# Nanobody design against a type II toxin-antitoxin system death-on-curing family toxin from Rubrobacteraceae

Target sequence: MPPLGKKPGLPEVLFFHTVSIEQYGGSEGVRDKESLLAAIERPWQASFGQEHFVSTFERAAALMETIIRRHPFVDGNKRTATASASYLLSTFGYEIEAEQQDLEDFAVSIAVGGMDTTENSHWFERHSRKS

Starting nanobody, numbered sequentially like the target: QVQLVESGGGLVQAGGSLRLSCAASGRTFSLNVMGWFRQAPGKEREFVAAIFLNDGSTYYADSVKGRFTISRDNAKNTVYLQMNSLKPEDTAVYYCAAMSSRVDLDGTRFFRFYWGQGTQVTVSS

All structures and binding outcomes here were computed, and none was tested experimentally.

## The middle of CDR3

The first variant combined D104T and G107D in the binder's CDR3. D104 had no steady partner, while G107 formed a backbone hydrogen bond with target Q100. With these changes, the complex was predicted to form far more readily, and this became the working design. Neither new residue held a steady contact, and the Q100 bond disappeared. In the framework, however, Q39 and E44 reached target G5, and W115 hydrogen-bonded to target S90. The binder may have settled differently, though neither change could be credited alone.

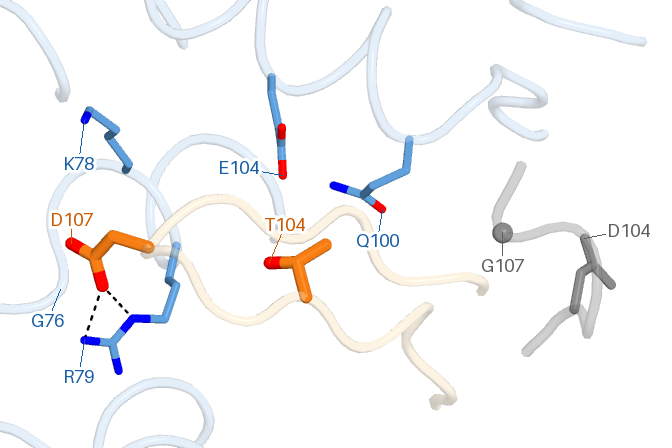
D104T and G107D near target K78, R79, Q100 and E104, with the old binder overlaid on the new pose, old side chains gray, new ones orange and target residues blue. In every panel, a dashed line is a polar contact in that particular model; a bond that most other predictions lack is treated as absent in the text.

Next came F110L with F111M. F110 had rested against target T82 and L103, and F111 against target V19, Y24 and A83. Put simply, the pair made the binder stick far less tightly in the prediction, and it was dropped. L110 touched target I96 and L103. M111 bonded to target S86 through its backbone but lost Y24, and framework contacts with target G5 and K6 vanished. Aliphatic chains probably filled this surface less well than flat rings.

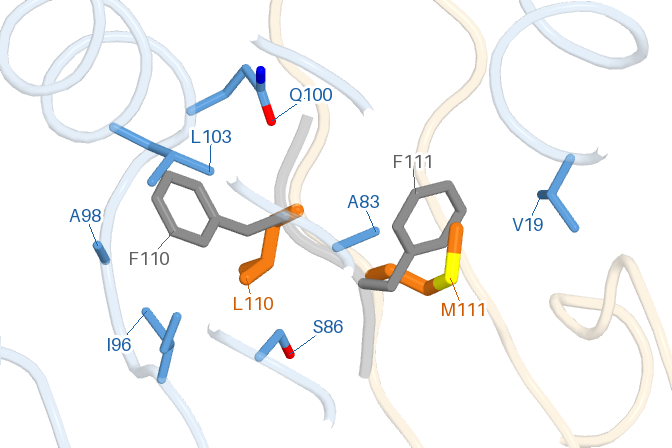
F110L and F111M among target V19, A83, S86, I96 and L103.

## The CDR2 edge

D55T replaced a binder aspartate lying close to target E22, another negative charge. Its predicted affinity came out ahead of the working design's, and the change was carried forward. T55 hydrogen-bonded to E22, so a likely repulsion had given way to a compatible polar contact.

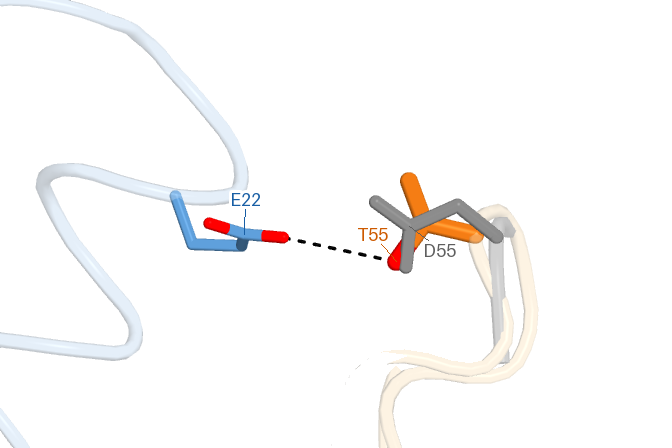
D55T beside target E22.

## CDR3 and the target's helices

V103I enlarged a binder side chain that had no steady contact. The modelled complex formed about as readily, and valine stayed. I103 found no partner either, so the extra methyl group apparently had nothing to fill.

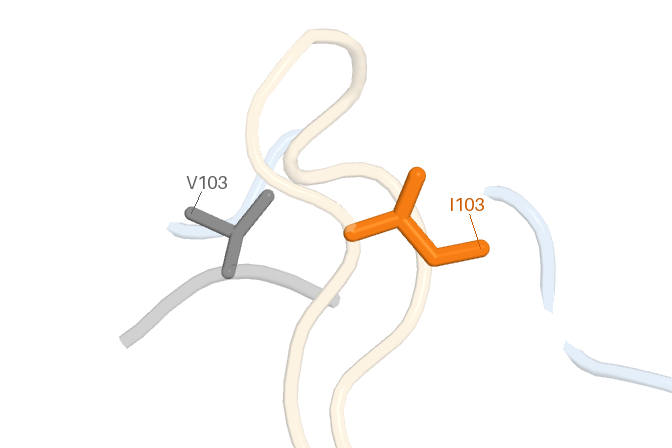
V103I, with no target residue close enough to draw.

F113W altered the binder ring seated among target F16, S86, Y87 and S90. The binder was predicted to stick far less tightly, and the change was rejected. W113 gained target F15 but lost S86, while binder M99 lost its hold on target F15, F16 and V19. The larger ring probably crowded its neighbor off that hydrophobic patch.

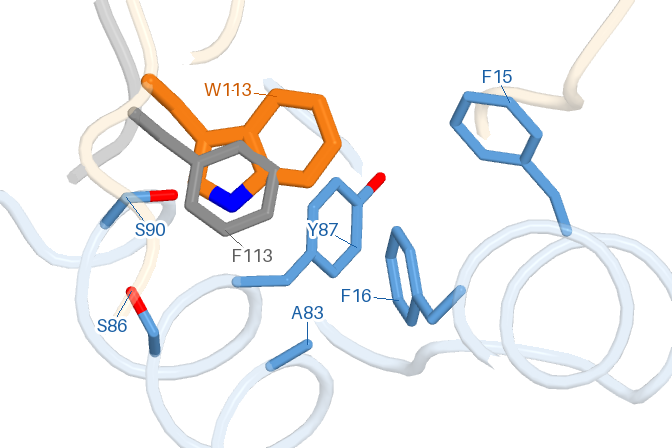
F113W among target F15, F16, S86, Y87 and S90.

Another variant paired F110I with F113K. F110 had touched target T82, Q100 and L103, and F113 had occupied the site by target F16 and Y87. Computed affinity fell far behind, and both phenylalanines stayed. The binder adopted a different pose, with I110 lacking a steady contact and K113 touching target T18 and forming a salt bridge with target E28. That bridge apparently could not replace the aromatic packing, though the two changes' effects were inseparable.

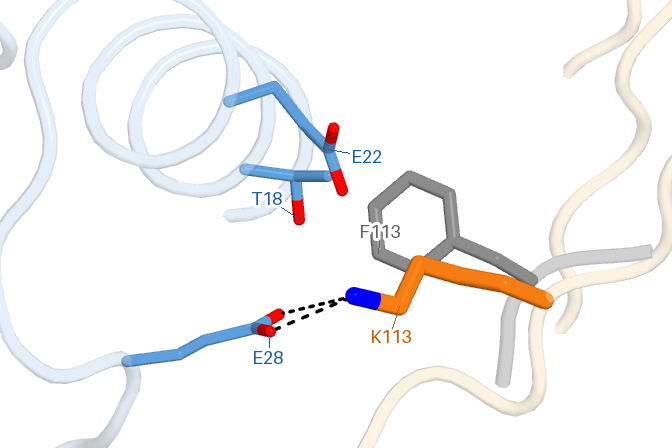
F113K near target T18, E22 and E28, with the old binder overlaid on the new pose.

## CDR2 and the flank of CDR3

N54G and T108R were tried together. Binder N54 had hydrogen-bonded to target Q23, and T108 had leaned on target L103. The complex was predicted to form less readily, so neither was kept. G54 had no steady partner, R108 lay against target A98 and E99 instead, and binder F37 lost target F15. The missing hydrogen bond, the long charged arginine or both could have been responsible.

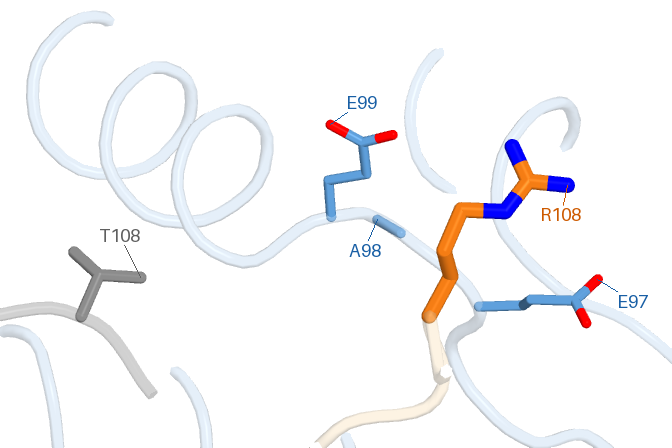
T108R near target E97, A98 and E99, with the old binder overlaid on the new pose.

Y59H changed the CDR2 ring covering target F15 and T18. It left the binder sticking far less tightly in the model and was discarded. H59 kept T18 and hydrogen-bonded to target E22, but lost F15, as did binder F37 and M99. The smaller, more polar ring seemed to loosen the whole cluster around F15, a cost the new bond did not repay.

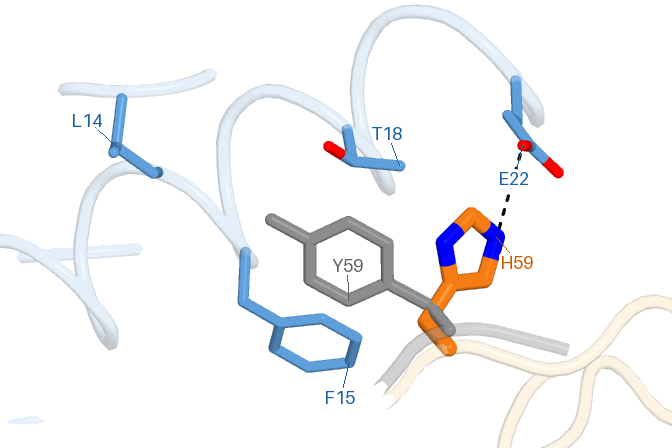
Y59H beside target L14, F15, T18 and E22.

## The acidic stretch of CDR3

D107E lengthened a binder aspartate that only grazed target R79. Predicted affinity came out about even, and aspartate was retained. E107 made no steady contact, suggesting that the same charge on a longer arm added little.

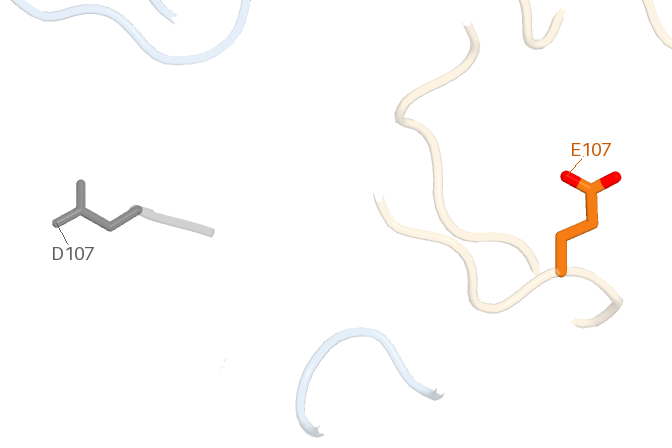
D107E, with no target residue close enough to draw.

D106Y replaced the neighboring aspartate, which had no steady partner. Upon this change, the modelled complex formed far less readily, and the working design stood. Y106 also lacked a partner, while binder F37 lost target F15 and binder E44 lost its bond to the backbone of target K7. Local contacts did not explain the result, though an altered loop shape might.

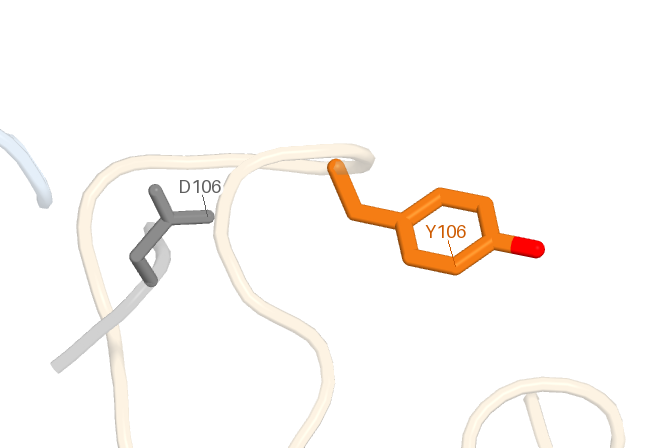
D106Y, with no target residue close enough to draw.

## The CDR3 aromatics

F111G removed the binder ring lying against target V19, Y24 and A83. The binder was expected to stick far less tightly, and the change was set aside. G111 offered only a backbone hydrogen bond to target S86, and binder F37 lost target F15. Tested alone, the change pointed to the ring's hydrophobic bulk as important, consistent with the earlier methionine variant.

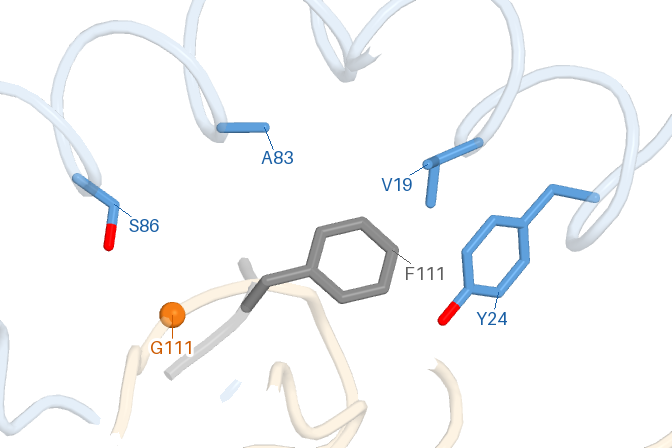
F111G among target V19, Y24, A83 and S86.

F113Y added a hydroxyl to the binder ring nestled among target F16, S86, Y87 and S90. Its predicted affinity came out far behind, and phenylalanine remained. No reliable pose emerged, so its contacts could not be read. Together with the tryptophan and lysine variants, this suggested a site with little tolerance for added size or polarity.

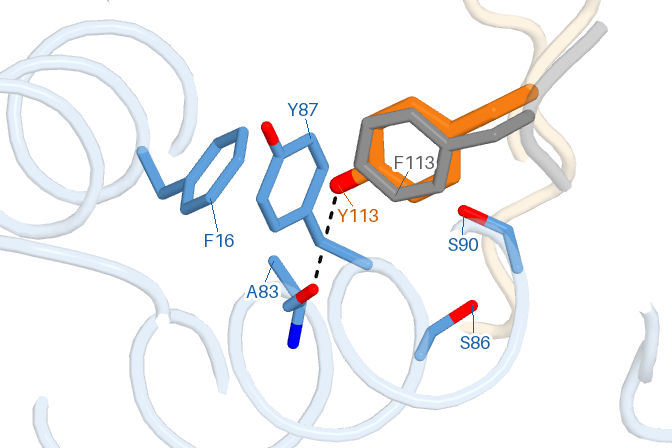
F113Y with target F16, A83, S86, Y87 and S90.

## The start of CDR3 and the target's F15 patch

R102H replaced a binder arginine that formed a salt bridge with target E97. The complex was computed to form about as readily, and arginine stayed. H102 merely brushed target Y24 and Q100, while binder T108 gained target A107 and binder M99 lost target V19. The bridge appeared dispensable, perhaps because water competes for such charges.

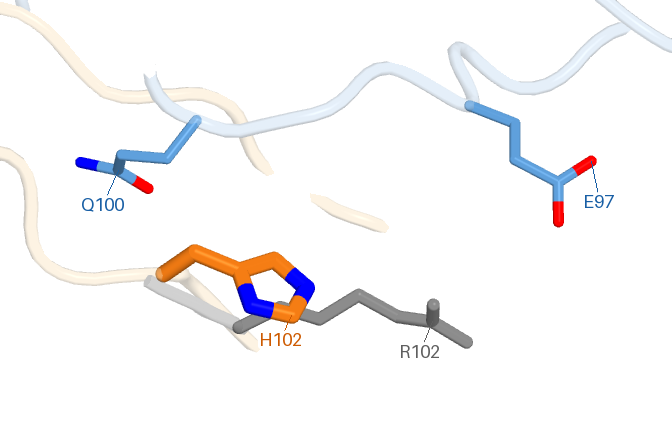
R102H near target E97 and Q100.

Y59N was combined with V103L. Binder Y59 had covered target F15 and T18, whereas V103 had no steady contact. Together they made the binder stick far less tightly in the prediction, and neither was adopted. The pose shifted, N59 only skimmed its former partners, and L103 found none. Binder V33 lost target V19 and binder M99 lost target F15, despite new contacts elsewhere. Given the histidine result, losing tyrosine was the likelier cause, though it was not isolated here.

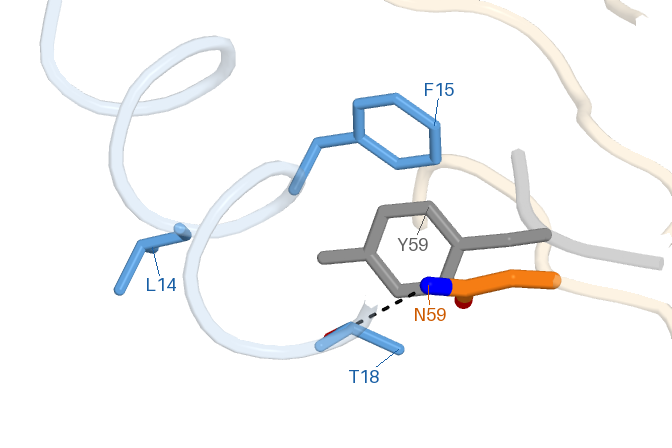
Y59N beside target L14, F15 and T18.

## CDR3 around target Y24 and V19

R109G removed a binder side chain lying against target Y24 and R79. Its predicted affinity came out ahead, and it joined the working design. G109 only lightly touched target T82 and L103, but binder S101 now lay against target Y24 and hydrogen-bonded to it, and binder R102 bonded to target Q100. Binder M99 gave up target F15 and F16, and binder F111 gave up target V19. Removing a bulky positive charge beside R79 plausibly eased repulsion and let the loop resettle.

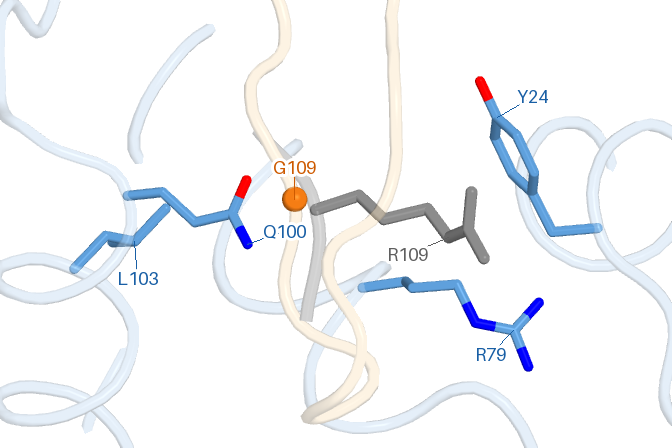
R109G near target Y24, R79, Q100 and L103.

M99Q changed the binder methionine resting on target V19. The complex was predicted to form far less readily, so methionine was kept. Q99 made only glancing contact with target F16 and V19, although binder T108 gained target L103. A polar amide probably suited this greasy patch poorly, despite its similar length.

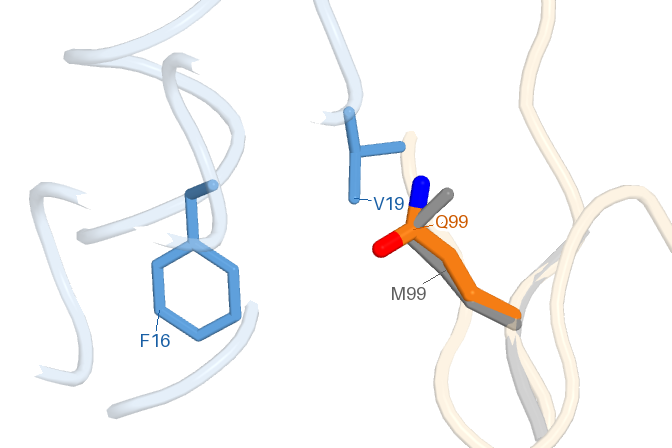
M99Q beside target F16 and V19.

## The whole interface

The best design carried D55T, D104T, G107D and R109G. Its interface was modelled with confidence, and it was predicted to bind far better than the starting nanobody.

Final sequence: QVQLVESGGGLVQAGGSLRLSCAASGRTFSLNVMGWFRQAPGKEREFVAAIFLNTGSTYYADSVKGRFTISRDNAKNTVYLQMNSLKPEDTAVYYCAAMSSRVTLDDTGFFRFYWGQGTQVTVSS

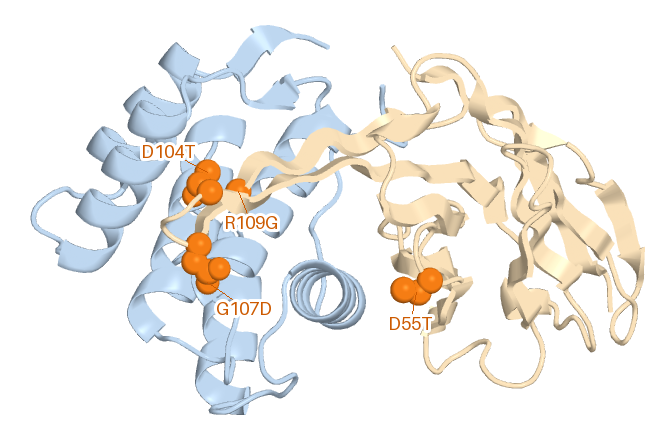
The final complex, with the target pale blue, the binder pale orange and side chains that differ from the start as orange spheres.

The predictions favored hydrophobic coverage of the target's helices. Binder F113 belonged among target F16, S86, Y87 and S90, and F111 against target R79, T82 and A83. Position 59 favored tyrosine over target F15 and T18, and position 99 a nonpolar methionine on target V19. F110, beside target L103, also looked worth keeping, though it was only changed in pairs. Binder F37, F47, F52 and W115 completed this surface but were never varied.

Around that core, the predictions favored neutral threonine at binder position 55, near target E22, and glycine over arginine at 109. In the final model, binder T104 hydrogen-bonded to target E104, D107 formed a salt bridge with target R79, and N54 bonded to target Q23. Binder positions 102, 103 and 107 tolerated modest substitutions without gain. The changes to avoid were resizing the core aromatics, making the hydrophobic contacts polar, placing like charges near target E22 or R79, and putting a bulky ring at binder position 106.